The target was a type II toxin-antitoxin system PemK/MazF family toxin from Carnobacterium maltaromaticum: MYKSKQGDILFINLNPTKGYEQSGIRPVVVVSNDVYNSFSPIRIIAPITNTNREFPLNVKLPDSIKTTGTVICQHIRAVDTEQREATFKEKLPAETLEKILAIVPNLF

The starting binder was a nanobody (VHH): DVQLVESGGGSVQAGGSLRLSCAASGKNFRVLFMGWFRQAPGKEREGVAAGDAITGTLYYADSVKGRFTVSLDNAENTVYLQMNSLKPEDTALYYCAAIARVTDSGGGSRDSAYWGQGTQVTVSS

Here is the predicted structure of the unmutated complex.
Amino acid sequence: MYKSKQGDILFINLNPTKGYEQSGIRPVVVVSNDVYNSFSPIRIIAPITNTNREFPLNVKLPDSIKTTGTVICQHIRAVDTEQREATFKEKLPAETLEKILAIVPNLF
Amino acid sequence: DVQLVESGGGSVQAGGSLRLSCAASGKNFRVLFMGWFRQAPGKEREGVAAGDAITGTLYYADSVKGRFTVSLDNAENTVYLQMNSLKPEDTALYYCAAIARVTDSGGGSRDSAYWGQGTQVTVSS
């Protein structure tokens, strides 16, 4: 039974991405709709970063949650969360999720 | 926005068959994904079967594989569930669900999930 839902923050291994920033386990947010999510371990995710690099379509995480950083809406991707052994960390506040969802549809 | 209307529920004996249908209606929308969920009393709602309207890929819960068949009619915005070899454990309220893209007058669009009211399936032994 696949458990992660829209708005969950997960830790996931994003390897094997070729690039200087993408090794290791990274926080991500699940942006895919729960109707899709109910039928497979595939999730559309947006990465979270604490780097100084500026990305045009960012949503900063609120100080009220444990996860820190900025959601990079420009870098969404589809991943198999079971194959990558994703672990649940916390749920994103609804207000922050709404900001992300307003951006993500506009990228398609 | 988009309304989903289920039909085809009812009571059958174990080993019997039922066919569910669900039609989506609304203004300026396109169905992207459509399928069936069920909820028995005291249990969480679970996915049963669904189809990706763009790719044609079909999905099934393990508990129904080989017994249930989902199909999509994209021209009619309708999903069907053929349920064969029904068992008492298939007894549940069956919900249609869809992801649809709705386009507003300004050309903006948003993908949202829509749910039907549900249709009861009861399988007696």

The site centred on the target's helical Val35, Tyr36, Ser38 and Phe39, beside its loop residue Asn33. The binder covered this largely hydrophobic patch with Phe33 (CDR1), Ala50 and Tyr59 (CDR2), Ala97 and Ile99 (CDR3), and framework Phe37 and Trp115. All structures and binding effects described here were computed, not measured.

Numbering is sequential along each chain and follows no antibody scheme. Substitutions always refer to the binder and their contact partners to the target. Each mutant was compared with its parent, the best design up to that point.

## Mutant 1

F33K+I99L+R110Y changed two residues lying against the target's Val35 and Tyr36, together with Arg110, which had no steady partner. The combination was predicted to be detrimental to binding. No reliable pose emerged, perhaps because a charged lysine suited the hydrophobic patch poorly.

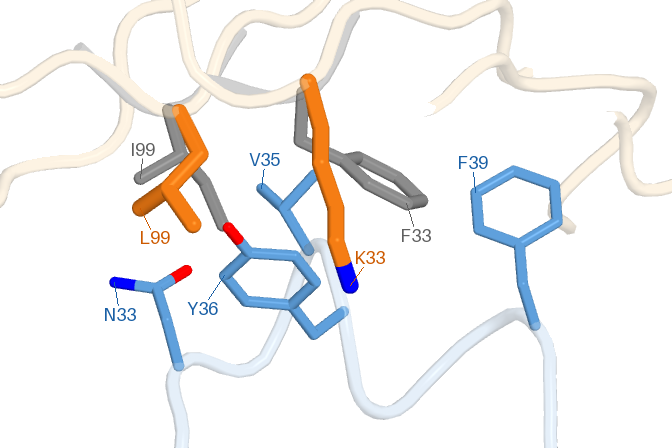
F33K and I99L laid onto the parent's pose near target Asn33, Val35, Tyr36 and Phe39, with old side chains gray, new ones orange and target residues blue. These views use one predicted model apiece and draw its polar contacts as dashes; only those that persist from model to model count as bonds in the text.

## Mutant 2

A50L+S109T enlarged Ala50, which rested on the target's Phe39, and Ser109, which grazed Pro105. The modelled grip loosened. The complex could not be placed with confidence; leucine may have crowded Phe39.

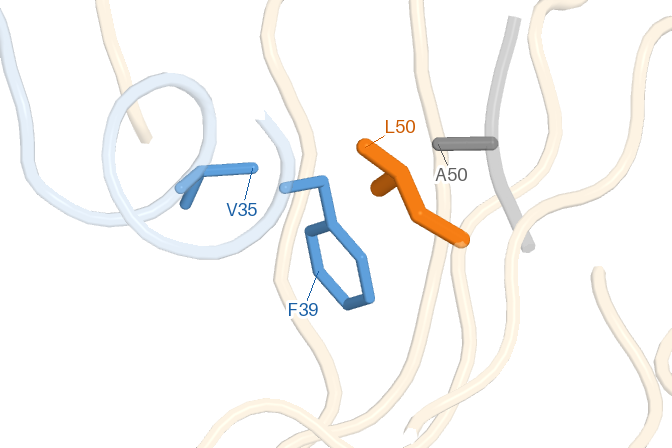
A50L beside target Val35 and Phe39.

## Mutant 3

L32Y+A113G altered Leu32, which had no steady contact, and Ala113, which brushed the target's Asn33 and Val35. Predicted recognition was poorer, and the pose uncertain. Such marginal contacts explained little, although glycine may have made CDR3 more flexible.

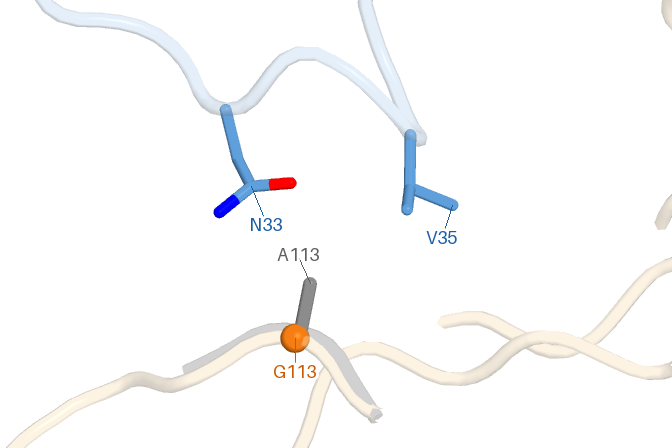
A113G laid onto the parent's pose near target Asn33 and Val35.

## Mutant 4

L32V+F33L+A113N revisited those two positions and shrank Phe33, which lay against the target's Val35, Tyr36 and Phe39. It appeared to have little effect on predicted binding, and the parent was retained. Leu33 only skimmed Val35 and Tyr36, Val32 brushed Phe108, and the binder's Trp115 lost Val35. Asn113, however, hydrogen-bonded to Asn33 and rested on Val35, so gains and losses may have cancelled.

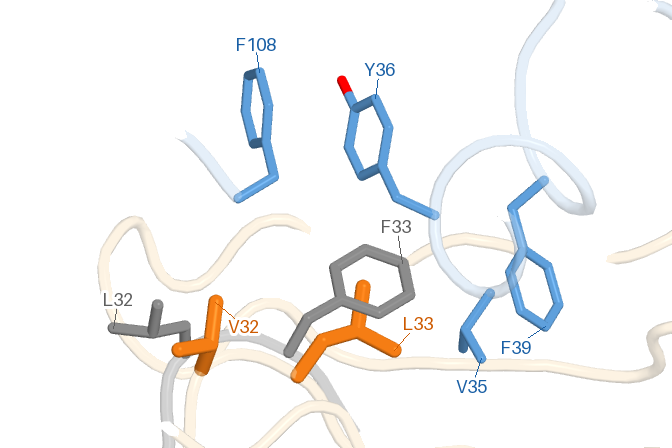
F33L and L32V with target Val35, Tyr36, Phe39 and Phe108.

## Mutant 5

S109K+S112N replaced two CDR3 serines, the first grazing the target's Pro105 and the second lacking a steady partner. The mutant looked like a large improvement in the prediction and became the parent.

Lys109 lay against Pro105 and made a backbone hydrogen bond to Asn106, while Asn112 just reached Asn33. The binder's Arg101 and Asp111 also settled onto Pro105, and its Arg110 formed a salt bridge with Glu98. CDR3 had apparently gained a second foothold. Lysine's long aliphatic stem suits a proline ring, but the two substitutions were not tested separately.

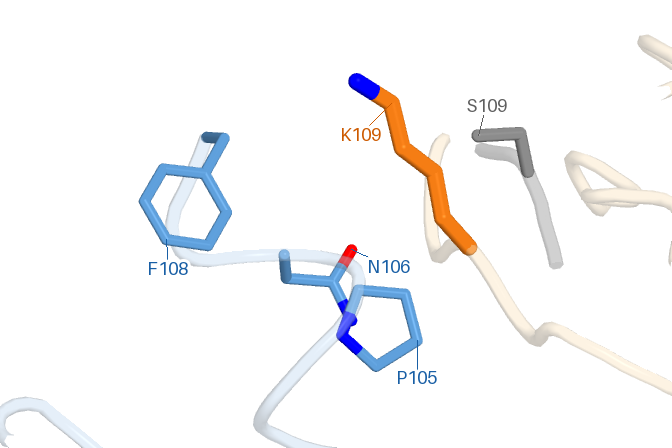
S109K with target Pro105, Asn106 and Phe108.

## Mutant 6

I99R+K109S+D111E changed Ile99, which contacted the target's Asn33, Val35 and Tyr36, and two residues on Pro105. It was predicted to be strongly detrimental, and gave no dependable pose. Placing a charge on the hydrophobic patch while removing Lys109 probably disturbed both footholds.

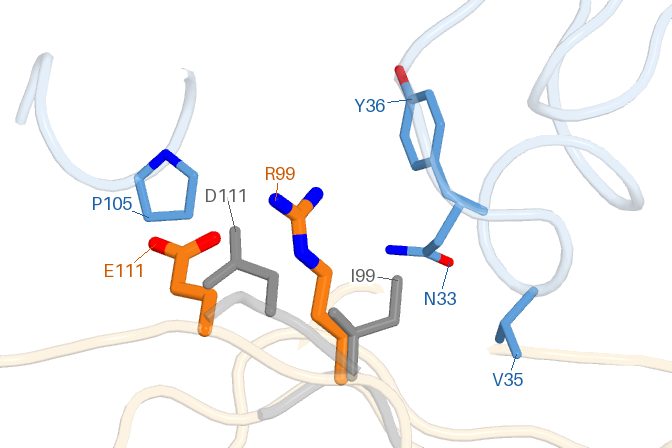
I99R and D111E with target Asn33, Val35, Tyr36 and Pro105.

## Mutant 7

G107N+G108E+K109T replaced two glycines that skimmed the target's Asn106, along with Lys109 on Pro105. The computed grip loosened sharply, leaving the pose unresolved. The glycines may have allowed a turn that other residues disfavor, and threonine lacked lysine's reach.

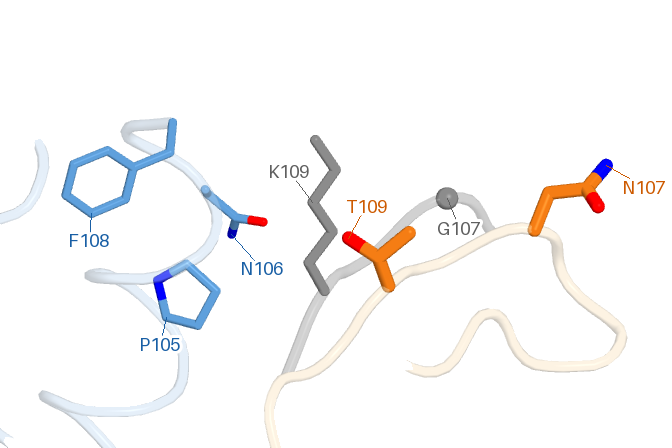
K109T and G107N with target Pro105, Asn106 and Phe108.

## Mutant 8

F33Y+R101L added a hydroxyl to Phe33, on the target's hydrophobic patch, and shortened Arg101, on Pro105. Predicted recognition was much poorer, with no trustworthy pose. Either a buried hydroxyl or the loss of arginine's length could have been responsible.

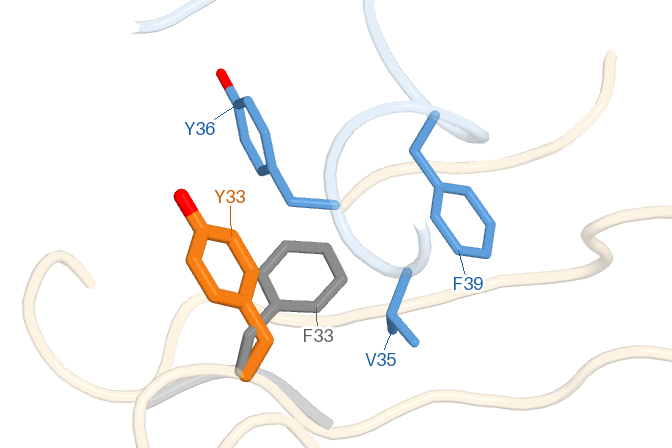
F33Y laid onto the parent's pose near target Val35, Tyr36 and Phe39.

## Mutant 9

I99D+K109S+D111L again altered the residue over the target's Val35 and Tyr36 and two partners of Pro105. It appeared to impair predicted binding severely, and no convincing complex formed. Burying aspartate against nonpolar side chains is costly, although the reversion to Ser109 might alone have sufficed.

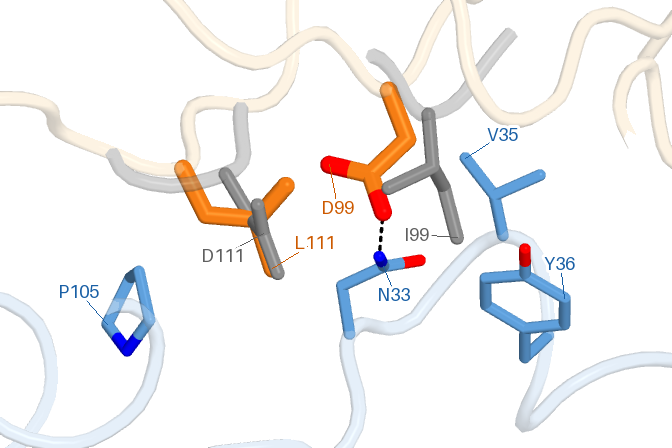
I99D and D111L with target Asn33, Val35, Tyr36 and Pro105.

## Mutant 10

A50W+Y59F+I99L changed Ala50 on the target's Phe39, Tyr59 on Phe39 and Ser40, and Ile99 on Asn33, Val35 and Tyr36. In the model, this looked like a large step backward, and the binder's placement was uncertain. All three replacements were hydrophobic, suggesting that shape mattered; tryptophan in an alanine's space was the likeliest misfit.

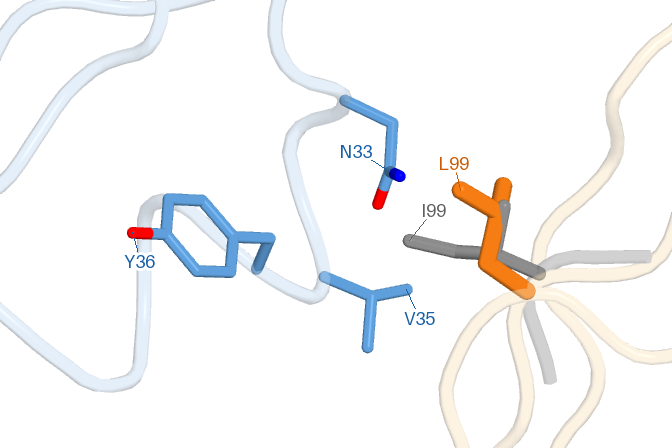
I99L with target Asn33, Val35 and Tyr36.

## Mutant 11

G108D+R110G+D111Y replaced Gly108 near the target's Asn106, Arg110 on Glu98 and Leu101, and Asp111 on Pro105. The set was predicted to be highly detrimental and yielded no reliable pose. Glycine could not supply the salt bridge, and the added aspartate may have been unwelcome on a surface bearing Glu98.

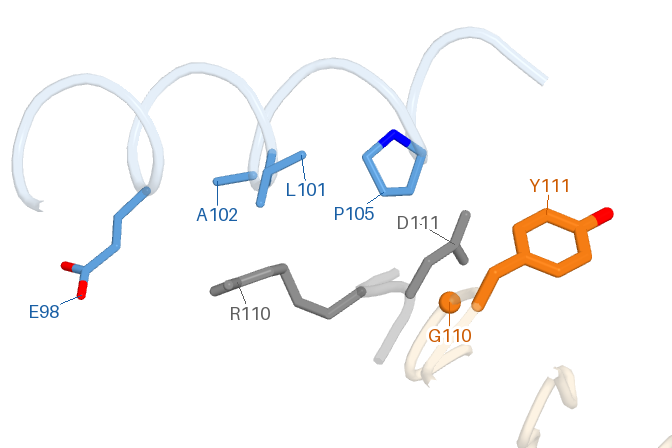
R110G and D111Y with target Glu98, Leu101, Ala102 and Pro105.

## Mutant 12

Y59E+D111N+A113S altered Tyr59 on the target's Phe39 and Ser40, Asp111 on Pro105, and Ala113 near Asn33 and Val35. The modelled grip weakened greatly, and the pose became doubtful. Exchanging an aromatic ring for a carboxylate beside Phe39 was the most drastic change and a plausible cause.

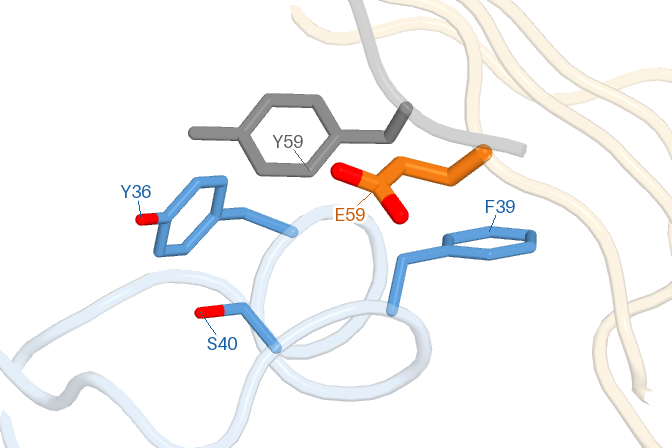
Y59E with target Tyr36, Phe39 and Ser40.

## Mutant 13

A97V+K109P+A113M enlarged two alanines by the target's Val35 and replaced Lys109, the partner of Pro105 and Asn106. Predicted recognition was far poorer.

Val97 kept Val35, Met113 lay against Asn33 and Val35, and the binder's Glu44 gained a salt bridge with Lys5. However, Pro109 had no steady contact, and the binder's Ile99, Arg101 and Arg110 lost Asn33, Pro105 and Glu98, respectively. Proline, which restricts the backbone and lacks an amide hydrogen, may have dislodged the loop.

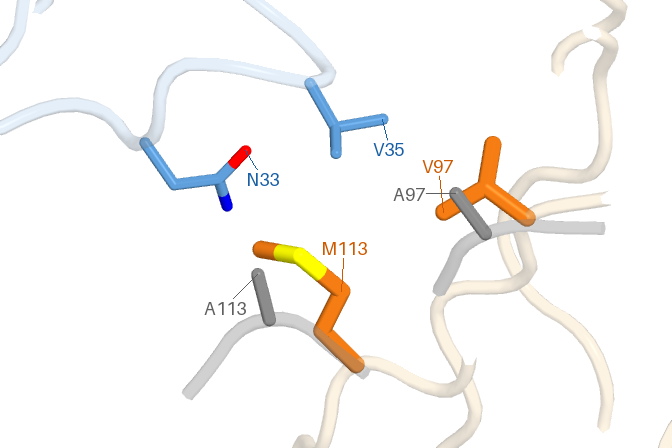
A113M and A97V with target Asn33 and Val35.

## Mutant 14

A97V+R101I+K109V put branched side chains in place of Ala97, on the target's Val35, and Arg101 and Lys109, both on Pro105. It appeared to impair computed binding greatly. Val97 still met Val35, but Ile101 and Val109 found no steady partner, and the binder's Asp111 left Pro105. Hydrophobicity apparently could not substitute for reach.

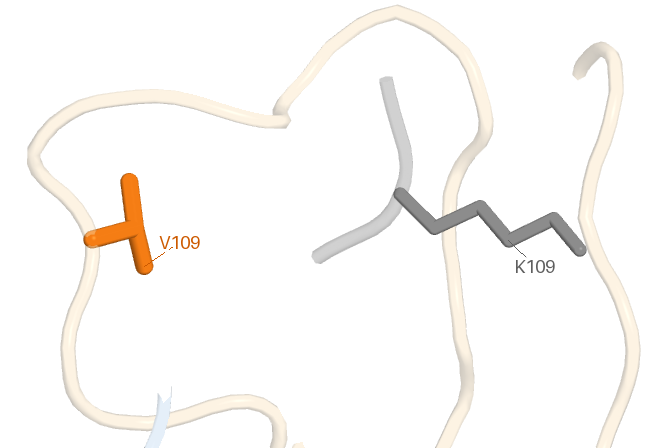
K109V with the parent laid onto the new pose, where no target residue is close enough to be drawn.

## Mutant 15

A50N+I99T+R101S introduced small polar residues at positions touching the target's Phe39, its Val35 and Tyr36, and its Pro105, respectively. The prediction pointed to a large step backward, without a credible pose. Nonpolar contact was probably lost at both footholds.

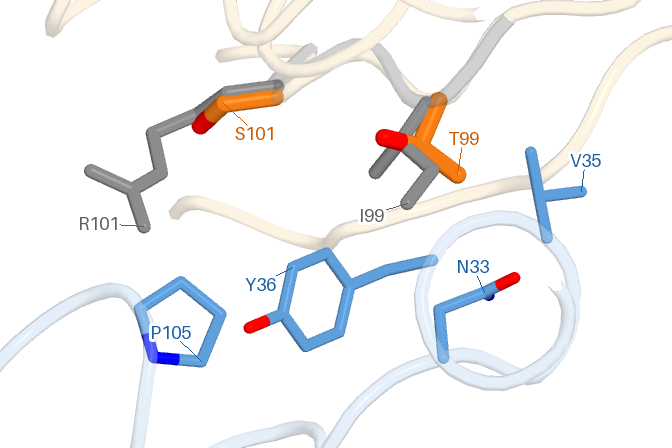
I99T and R101S laid onto the parent's pose near target Asn33, Val35, Tyr36 and Pro105.

## Mutant 16

S105A+G106S+A113D changed two CDR3 residues without steady contacts, and Ala113, which brushed the target's Asn33 and Val35. It was predicted to be beneficial and became the parent.

Asp113 hydrogen-bonded to Asn33 and rested against both Asn33 and Val35, much as Asn113 had bonded in mutant 4. A short carboxylate is a good acceptor for an asparagine amide, making this the likeliest source of the gain. Ala105 and Ser106 made no steady contacts, but an effect on loop shape could not be excluded.

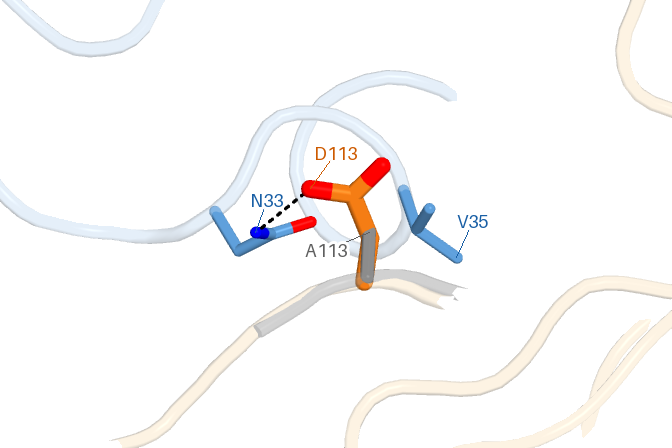
A113D with target Asn33 and Val35.

## Mutant 17

F33I+G108I+D111E replaced Phe33 on the target's hydrophobic patch, Gly108 near Asn106, and Asp111 on Pro105. The predicted grip loosened markedly, and no clear pose remained. Since Leu33 had been tolerated in mutant 4, ring loss alone was an incomplete explanation; isoleucine's branching or strain in CDR3 may have contributed.

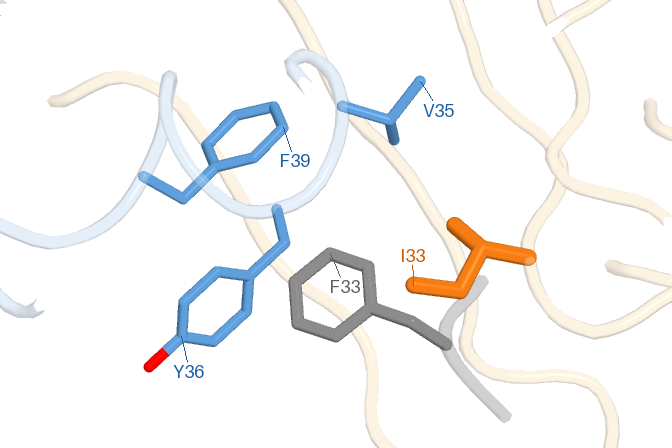
F33I with target Val35, Tyr36 and Phe39.

## Mutant 18

Y59F+K109Q removed the hydroxyl from Tyr59, on the target's Phe39, and the charge from Lys109, on Pro105 and Asn106. Predicted recognition was poorer. Phe59 kept Phe39 and Gln109 kept the backbone hydrogen bond to Asn106, but no longer lay against Pro105. This suggested that the lysine side chain itself mattered, although Y59F could have shared the cost.

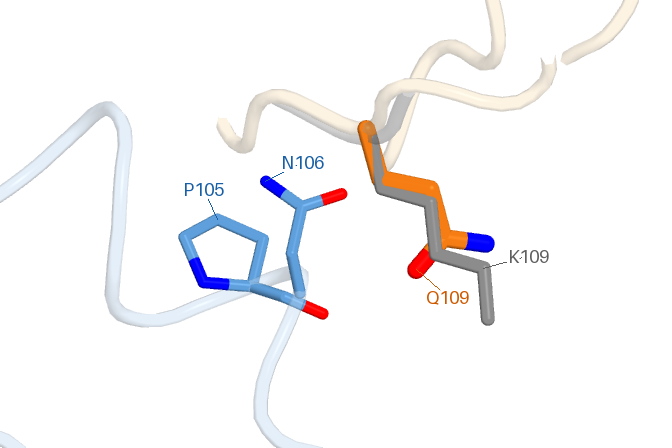
K109Q with target Pro105 and Asn106.

## Mutant 19

F33L+I99M+R101G changed two residues over the target's Val35 and Tyr36 and removed the Arg101 side chain from Pro105. It appeared to impair predicted binding severely, leaving no reliable pose. Leu33 had been tolerated earlier alongside other substitutions, so suspicion fell more on Met99 and Gly101.

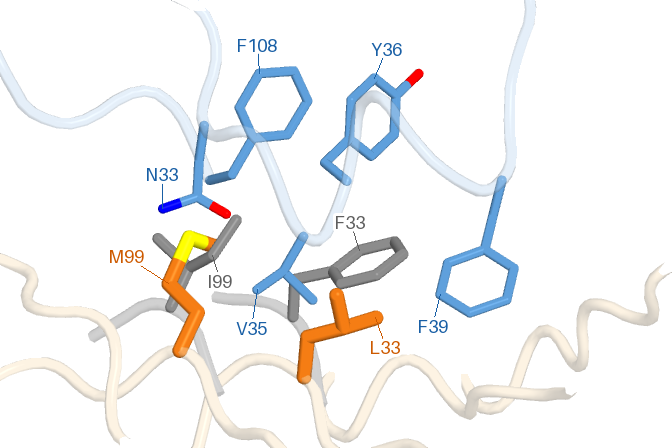
I99M and F33L with target Asn33, Val35, Tyr36, Phe39 and Phe108.

## The resulting design and the target's preferences

The best design was mutant 16, which carried S105A+G106S+S109K+S112N+A113D relative to the start. It had a confidently modelled interface and was predicted to bind far better than the starting nanobody: DVQLVESGGGSVQAGGSLRLSCAASGKNFRVLFMGWFRQAPGKEREGVAAGDAITGTLYYADSVKGRFTVSLDNAENTVYLQMNSLKPEDTALYYCAAIARVTDASGGKRDNDYWGQGTQVTVSS

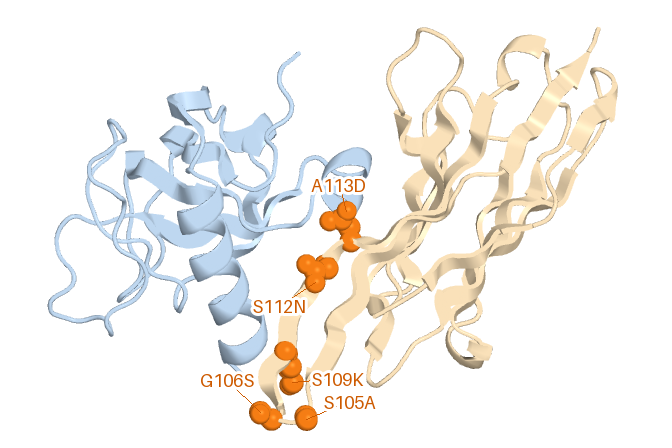
The final complex, with the target pale blue, the binder pale orange and the side chains that differ from the start as orange spheres.

The predictions favored a binder that held two patches at once. The target's Val35, Tyr36 and Phe39 called for closely fitted nonpolar surfaces: aromatic Phe33, Phe37, Tyr59 and Trp115, branched Ile99, and small Ala50 and Ala97. At the rim, the target's Asn33 favored a short hydrogen-bonding partner at binder position 113, with aspartate in the best design.

The second patch, around the target's Pro105, favored long, basic side chains from CDR3. The binder's Arg101 and Lys109, assisted by Asp111, covered Pro105, and Lys109 made a backbone hydrogen bond to Asn106. Its Arg110 paired with the target's Glu98, and both lay against Leu101 and hydrogen-bonded to that residue's backbone.

The predictions argued against charges on the hydrophobic patch, bulk at binder position 50, shorter residues at 101, 109 and 110, and replacement of Ile99, Asp111, Gly107 or Gly108. Because every mutant combined substitutions, these cautions applied more firmly to the combinations than to any single position.